Engineer: The target is a RelE/ParE family toxin of a type II toxin-antitoxin system from Bacteroidota.

Target sequence: MEKRFEVVFLEQAIDFMSKVDKKAKAKIYYNLDKAKLGLDPKLFKKLTDDIWEFRTKYAGLQYRLFAFWDRTGKTETLVILTHGMVKKTDKVPKAEIEKAKQIRTEYFEQ

Starting nanobody: QLQLQESGPGLVKPSETLSLTCTVSGGSISNSNYFWSWIRQPPGKGLEWIGHILYDGGAYYNPSLKNRVTISVDTSKNQFSLKLSSVTAADTAVYYCARRSRIKLSSISRGQGTLVTVSS

Predicted complex (target, then binder):
């Protein structure tokens, strides 16, 4: 089975993962690997025109990693992970989506 | 120690193509964790990002310049280049090449810059 994309963790996504419980972190990586192969479309969903999320449920908690596509390279298609959160409400806060958009702008335009 | 050195003509006639090369030493351009960027500063103005290229040749440009700019990479020479076509006096600036971390977006290493004047 061929990978559809690779992932790159930006600094704030790395920082988030460093604070996640070991078992939850393993589930997140497992779900990232499944999403790369297209095996479970519920794991990776579009939020807006440019911002996507990876979704993981573990031990009653809902984890989100926000992301955007980088198709500018000639050899690989990448999904760039901006940052993460533990979801506390029914909806992802607008502020988190705006943060991901700002990071995407910095990524491409500096 | 990483060094970035701009080279090319310092004087370009209006309507012609500005052409610069950045030679990278003390590090490899064949590293997927970096953007290889061109930036310029017109006299009395702030810095303007021109665009960047990845080691594999994937490029992305400032929309305001996109129609006139090409960035290229030559990994065998450890160099990347800028071509800006149809120049006018507004393109007079100090031009810098730079390496920017793809992971930590605030981490940038910049060359000393080279003045390019567009004049008859």
């Amino acid at each position: 089975m061929e990978k559809r994309f690779e992932v790159v963790f930006l600094e704030q996504a790395i920082d988030f993962m460093s604070k996640v419980d070991k078992k939850a972190k393993a589930k997140i990586y497992y779900n990232l690997d499944k999403a790369k192969l297209g095996l479970d479309p519920k794991l990776f969903k579009k939020l807006t025109d440019d911002i996507w999320e990876f979704r993981t449920k573990y031990a009653g908690l809902q984890y989100r990693l926000f992301a955007f596509w980088d198709r500018t390279g000639k050899t690989e298609t990448l999904v760039i992970l901006t940052h993460g959160m533990v979801k506390k409400t029914d909806k992802v806060p607008k502020a988190e989506i705006e943060k991901a958009k700002q990071i995407r702008t910095e990524y491409f335009e500096q | 120690q990483l060094q970035l050195q701009e080279s090319g003509p310092g004087l370009v006639k209006p309507s012609e193509t500005l052409s610069l090369t950045c030679t990278v030493s003390g590090g490899s351009i064949s590293n997927s964790n970096y953007f290889w960027s061109w930036i310029r500063q017109p006299p009395g103005k702030g810095l303007e990002w021109i665009g960047h290229i990845l080691y594999d040749g994937g490029a992305y440009y400032n929309p305001s310049l996109k129609n006139r700019v090409t960035i290229s990479v030559d990994t065998s020479k450890n160099q990347f280049s800028l071509k800006l076509s149809s120049v006018t006096a507004a393109d007079t600036a100090v031009y810098y090449c730079a390496r920017r971390s793809r992971i930590k977006l605030s981490s940038i290493s910049r060359g000393q810059g080279t003045l390019v004047t567009v004049s008859s």

Analyst: Every structure and effect on binding here is a model's prediction, presumably a reasonable guess, and not a measurement.

Engineer: Numbering sequentially along each chain, what does R100N in the binder's CDR3 do?

Analyst: It scores far below the starting sequence, which remains the parent. R100 hydrogen-bonds to the backbone of target E106 and Q110 and rests against Q110. With asparagine, the binder has no reliable predicted placement, perhaps because a short, neutral side chain cannot replace those bonds.

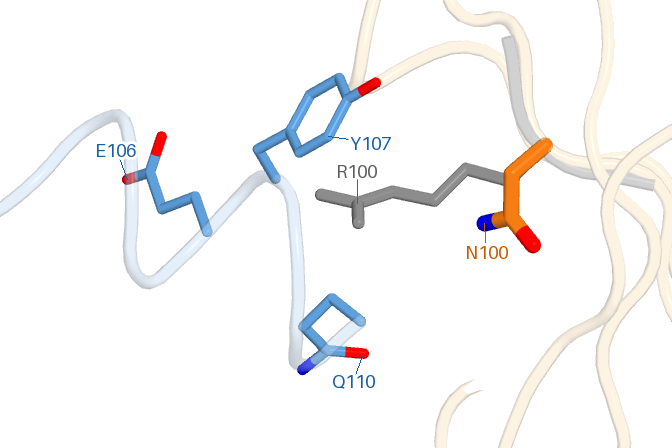
R100N laid onto the parent's pose near target E106, Y107 and Q110, with the old side chain gray, the new one orange and target residues blue. The close-ups each come from a single predicted structure, whose polar contacts are dashed; a bond that most other predictions lack is treated as absent in the text.

Engineer: And A59T, in CDR2?

Analyst: That design scores above the parent sequence, so T59 is carried forward. Alanine and threonine both only graze target T72, and the contacts do not explain the gain.

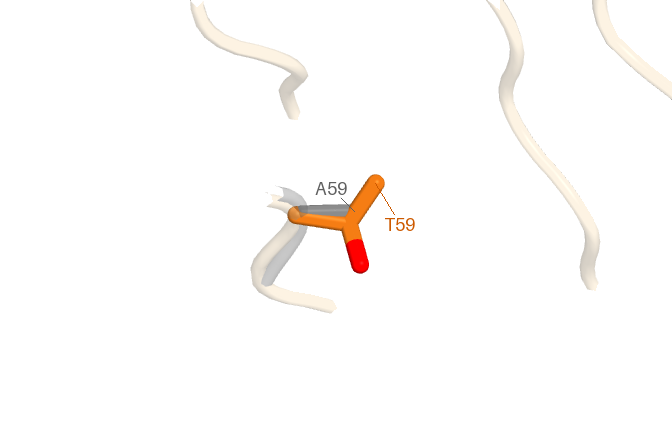
A59T, with no target residue close enough to be drawn.

Engineer: What about R102W in CDR3?

Analyst: It scores far below the parent sequence. R102 forms a salt bridge with target D70, and both hydrogen-bonds to and lies against target Y107. Tryptophan offers a broad surface but no charge to pair with D70, which may be why no dependable pose emerges.

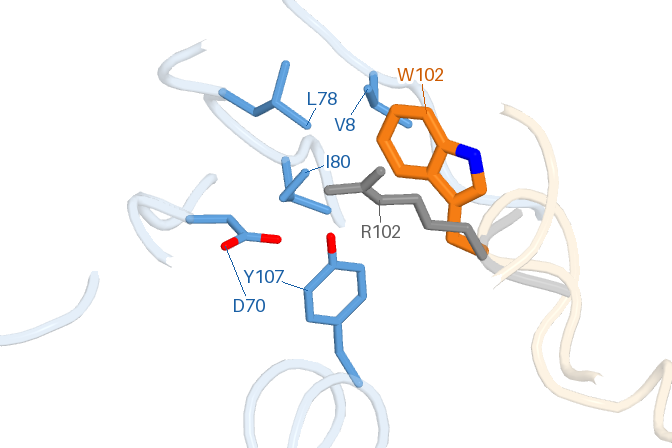
R102W laid onto the parent's pose, among target V8, D70, L78, I80 and Y107.

Engineer: How does the neighboring binder substitution I103L fare?

Analyst: Leucine scores below the parent sequence. Binder I103 sits against target L10 and makes a backbone-to-backbone hydrogen bond with E11, whereas L103 only brushes target V8, F9, L10 and E11. Moving the side chain's branch point apparently disturbs the fit enough to loosen the backbone pairing too.

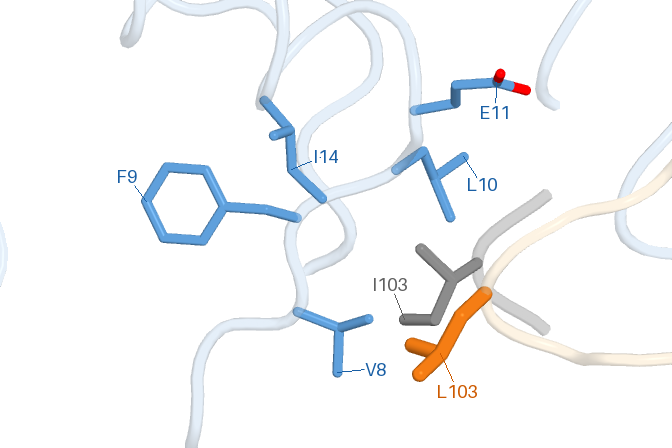
I103L beside target V8, F9, L10, E11 and I14.

Engineer: What happens with R100K?

Analyst: This scores above the parent sequence and is kept alongside T59. In the parent, R100 bonds to the backbone of target E106, Y107 and Q110 and leans on Q110, and lysine does the same. Framework residue W49 also gains contact with target F108. A positive group suits the exposed carbonyls where a helix ends, and the slimmer lysine may let the surrounding surfaces settle together.

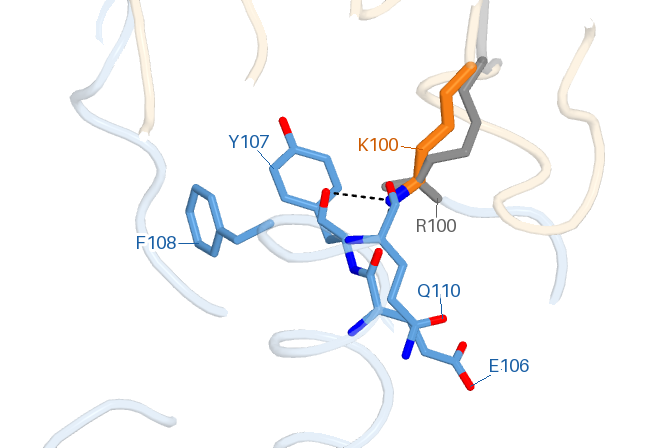
R100K with target E106, Y107, F108 and Q110.

Engineer: And Y60R in CDR2?

Analyst: The design scores below the parent sequence. Y60 lies against target T72 and F108 and hydrogen-bonds to E109. Arginine keeps only the F108 contact and brings its positive charge near target R104. Binder L54 picks up contact with T72, but that seems not to make up for the lost ring and possible repulsion.

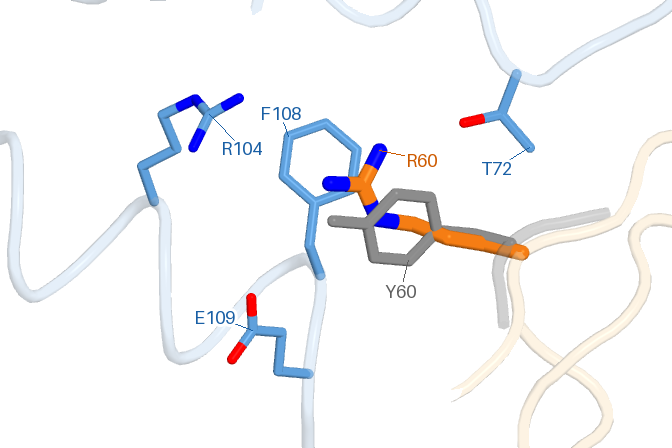
Y60R with target T72, R104, F108 and E109.

Engineer: What does G57W do in the same loop?

Analyst: It scores far below the parent sequence. G57 makes only glancing contact with target K74, and with tryptophan the binder's position becomes uncertain. The loop may lack room for a large ring, or need a backbone shape that glycine adopts easily.

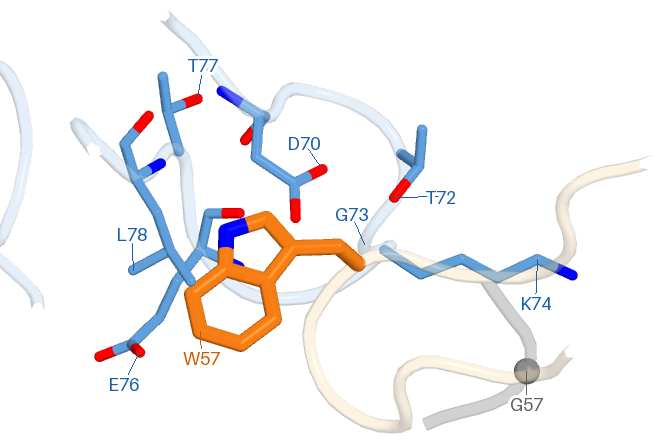
G57W laid onto the parent's pose, near target D70, T72, G73, K74 and E76.

Engineer: How about D56T, next to it?

Analyst: Threonine scores far below the parent sequence. D56 nestles against the target loop at G73, K74 and T75, hydrogen-bonding to the backbone of K74 and T75 and to the T75 side chain. A carboxylate can accept several such bonds at once. A single hydroxyl probably cannot match that, and no convincing complex is predicted.

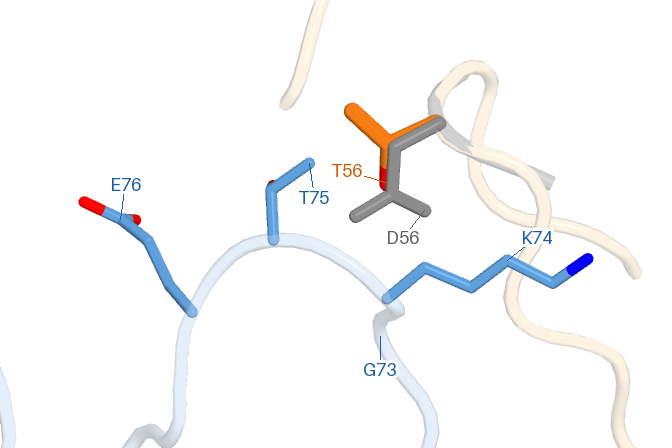
D56T laid onto the parent's pose, beside target G73, K74, T75 and E76.

Engineer: Back in CDR3, what comes of R102M?

Analyst: It scores below the parent sequence. Arginine's links to target D70 and Y107 disappear, and the binder takes a different pose, with M102 against target Y29 and making a backbone hydrogen bond to it. This suggests that arginine helps specify where the nanobody sits.

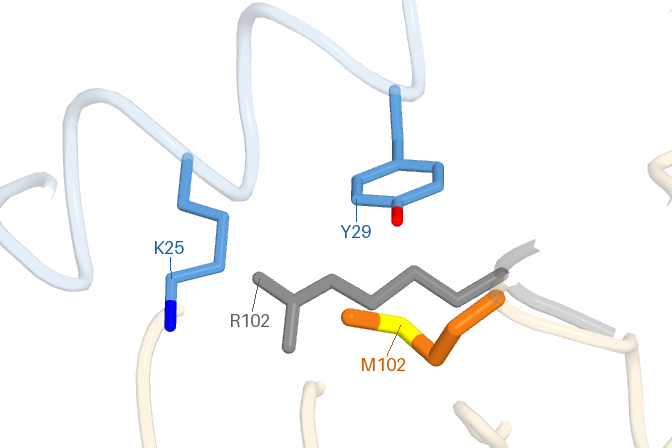
R102M near target K25 and Y29, with the old binder laid onto the new pose.

Engineer: And L105T, further along CDR3?

Analyst: That one scores far below the parent sequence. Both side chains touch E106 and Y107 on the target helix, so the contact partners alone do not explain the drop. Threonine is shorter and more polar, and presumably covers that surface less well.

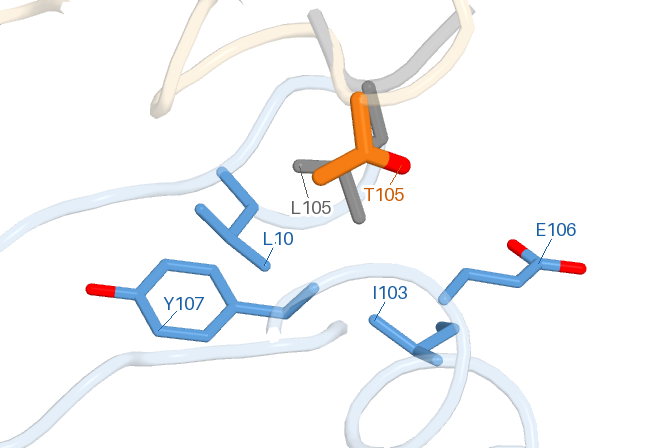
L105T with target L10, I103, E106 and Y107.

Engineer: What is the result of H52T in CDR2?

Analyst: The design scores far below the parent sequence. H52 rests against target F108, while the threonine variant cannot be placed with confidence. A flat ring likely meets phenylalanine in a way that a short, branched side chain cannot.

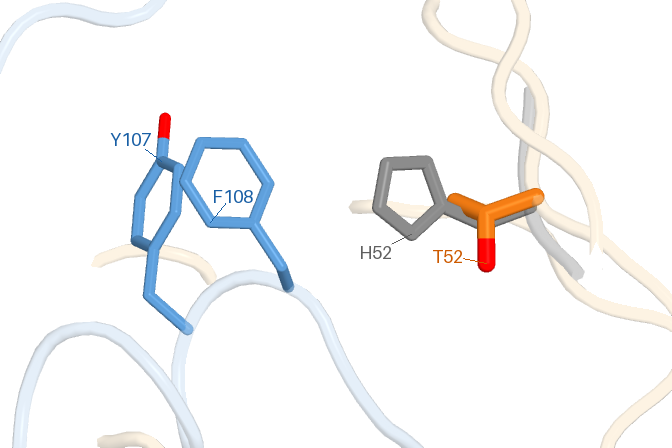
H52T with target Y107 and F108.

Engineer: How does K100L in CDR3 compare?

Analyst: It scores far below the parent sequence. Leucine's side chain cannot donate the hydrogen bonds that K100 makes to the backbone of target E106, Y107 and Q110, and no trustworthy pose results. Together with the asparagine design, this points to a need for both reach and a positive tip.

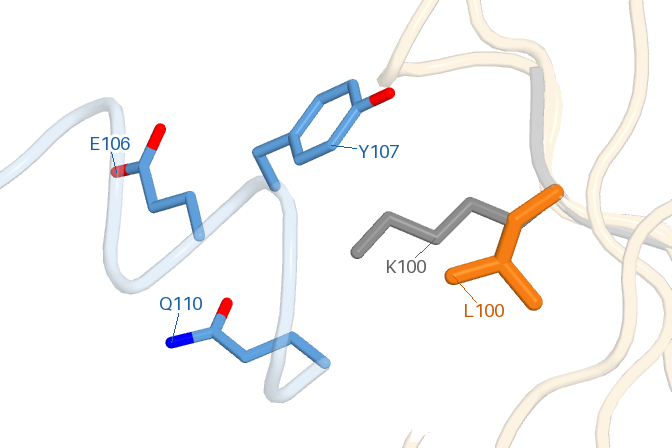
K100L laid onto the parent's pose, near target E106, Y107 and Q110.

Engineer: What about L54T in CDR2?

Analyst: Threonine scores above the parent sequence here, so T54 joins T59 and K100. L54 only skims target T72 and G73, and T54 has no consistent target contact, but binder R102 now also lies against target V8. The benefit may be indirect, through loop shape or the removal of a poorly buried hydrophobic group.

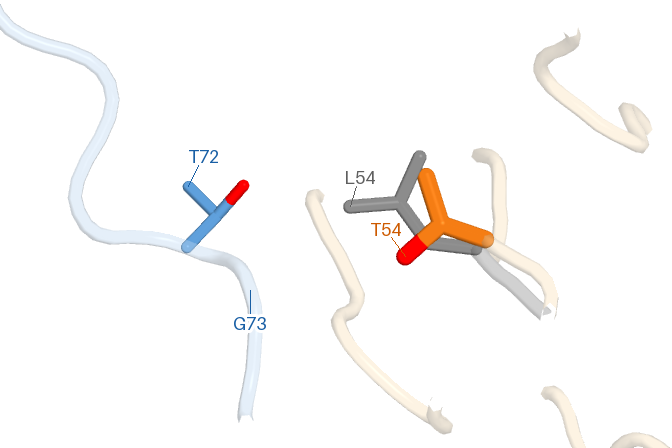
L54T with target T72 and G73.

Engineer: And G58Y, also in CDR2?

Analyst: It scores far below the parent sequence. G58 lightly brushes target T72, G73 and K74, and tyrosine leaves the predicted arrangement unresolved. As at position 57, glycine may permit a tight turn or a close approach to the target loop.

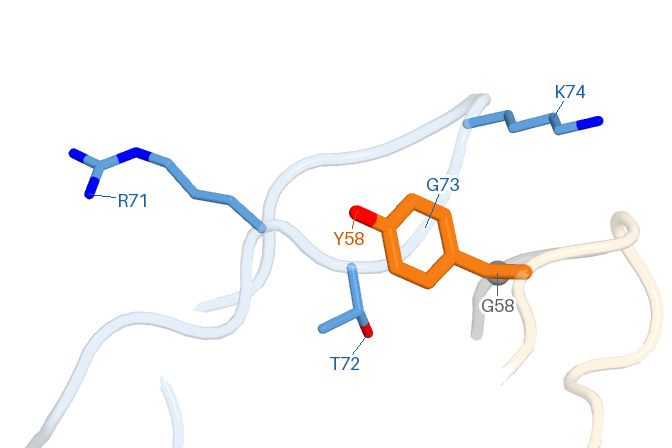
G58Y beside target R71, T72, G73 and K74.

Engineer: What does D56F give?

Analyst: Phenylalanine scores far below the parent sequence. Its ring cannot reproduce aspartate's hydrogen bonds to target K74 and T75, and the binder finds no reliable position. Since a small polar residue and a large nonpolar one both fare badly, the carboxylate itself probably matters.

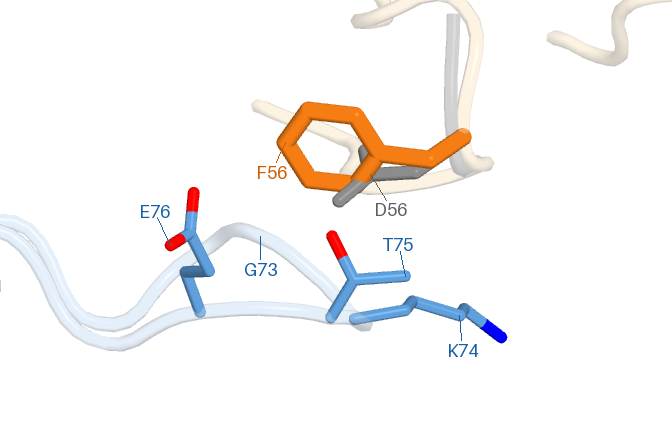
D56F laid onto the parent's pose, beside target G73, K74, T75 and E76.

Engineer: How does F35E in CDR1 do?

Analyst: This design scores far below the parent sequence. F35 presses against target Y107, and with glutamate the pose is uncertain. The likely cost is trading an aromatic contact for a charge that is hard to bury.

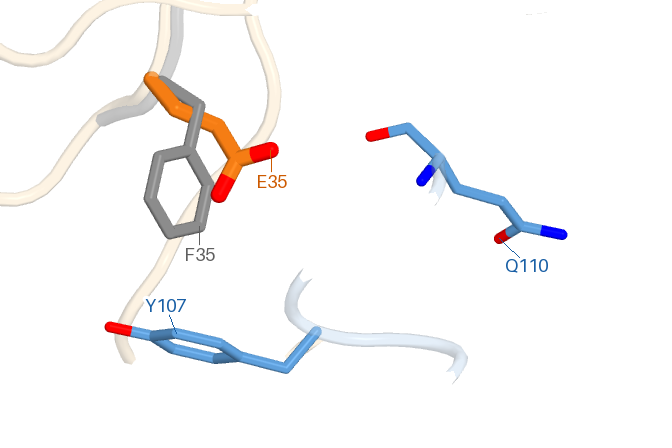
F35E laid onto the parent's pose, near target Y107 and Q110.

Engineer: What about Y60R, now that the parent sequence carries T54?

Analyst: This time it scores far below the parent sequence. Y60 here rests on target F108. Arginine touches T72 and F108 and bonds to the F108 backbone, while binder K100 gains a bond to the target E109 backbone. However, binder W49 and H52 both lose contact with F108, and D56 no longer lies against target K74. Both Y60R designs suggest that tyrosine suits the area around F108 better, even when arginine makes new contacts.

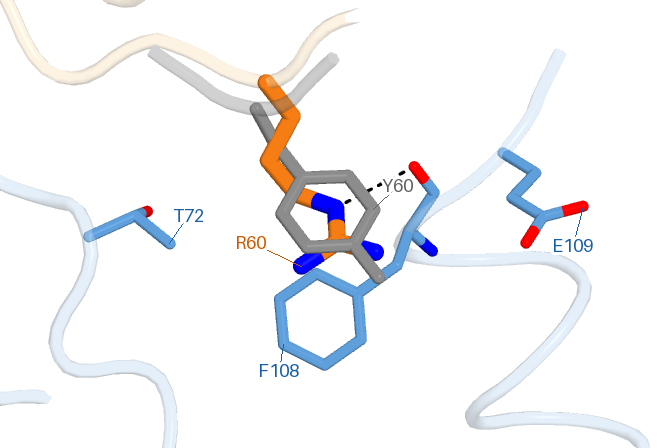
Y60R with target T72, F108 and E109.

Engineer: And R102Y in CDR3?

Analyst: It scores far below the parent sequence. R102 touches target V8 and Y107, hydrogen-bonds to Y107 and pairs with D70, whereas tyrosine yields no dependable pose. Tryptophan, methionine and tyrosine all lack the positive charge, so the missing salt bridge is a plausible common cause.

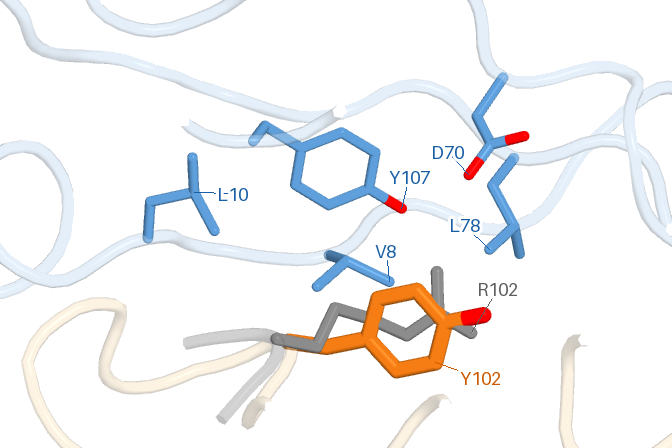
R102Y among target V8, L10, D70, L78 and Y107.

Engineer: How does L105V turn out?

Analyst: Valine scores below the parent sequence. Like leucine, it contacts target E106 and Y107. Binder K100 gains contact with target Y107, and binder I108 with target Q110, without offsetting the loss. Valine and threonine have similar shapes, so the two designs suggest that shortening leucine hurts and adding polarity hurts more, though their parents differ.

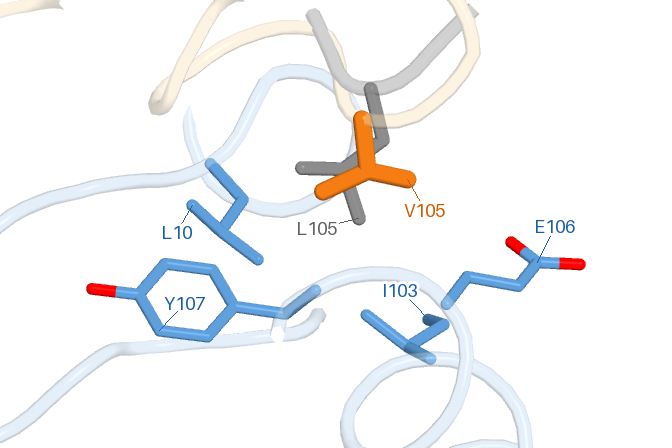
L105V with target L10, I103, E106 and Y107.

Engineer: Which design comes out best overall?

Analyst: The one carrying L54T, A59T and R100K. It scores far above the starting sequence, and its interface is predicted with confidence.

Final sequence: QLQLQESGPGLVKPSETLSLTCTVSGGSISNSNYFWSWIRQPPGKGLEWIGHITYDGGTYYNPSLKNRVTISVDTSKNQFSLKLSSVTAADTAVYYCARKSRIKLSSISRGQGTLVTVSS

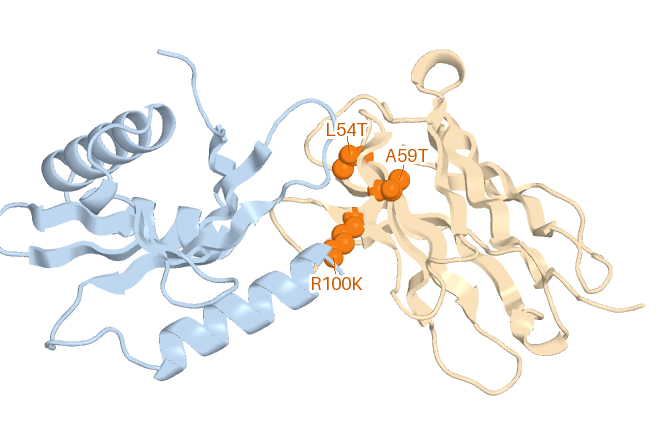
The whole final complex, with the target pale blue, the binder pale orange and the substituted side chains T54, T59 and K100 as orange spheres.

Engineer: So what does this target want from a binder?

Analyst: The predictions favor three charged anchors. Binder D56 accepts hydrogen bonds from the target loop at K74 and T75. R102 pairs with target D70 while lying against V8 and Y107. Position 100 needs a long, positive side chain, preferably lysine, for the backbone of target E106, Y107 and Q110.

Around these, they favor rings against the target's aromatic pair, with binder F35 on Y107 and binder H52 and Y60 on F108. Binder W49 also covers target F108 through Q110, and binder K104 touches target E11, though no substitution tests either. Nonpolar shape appears to matter in CDR3, where isoleucine is preferred at 103 for target L10 and the backbone bond to E11, and leucine at 105 for target E106 and Y107.

Threonine is favored at binder positions 54 and 59, for reasons the contacts leave open. The predictions argue against removing an anchor's charge, replacing the glycines at 57 and 58 with bulky rings, shortening L105, or putting glutamate at 35, threonine at 52 or arginine at 60.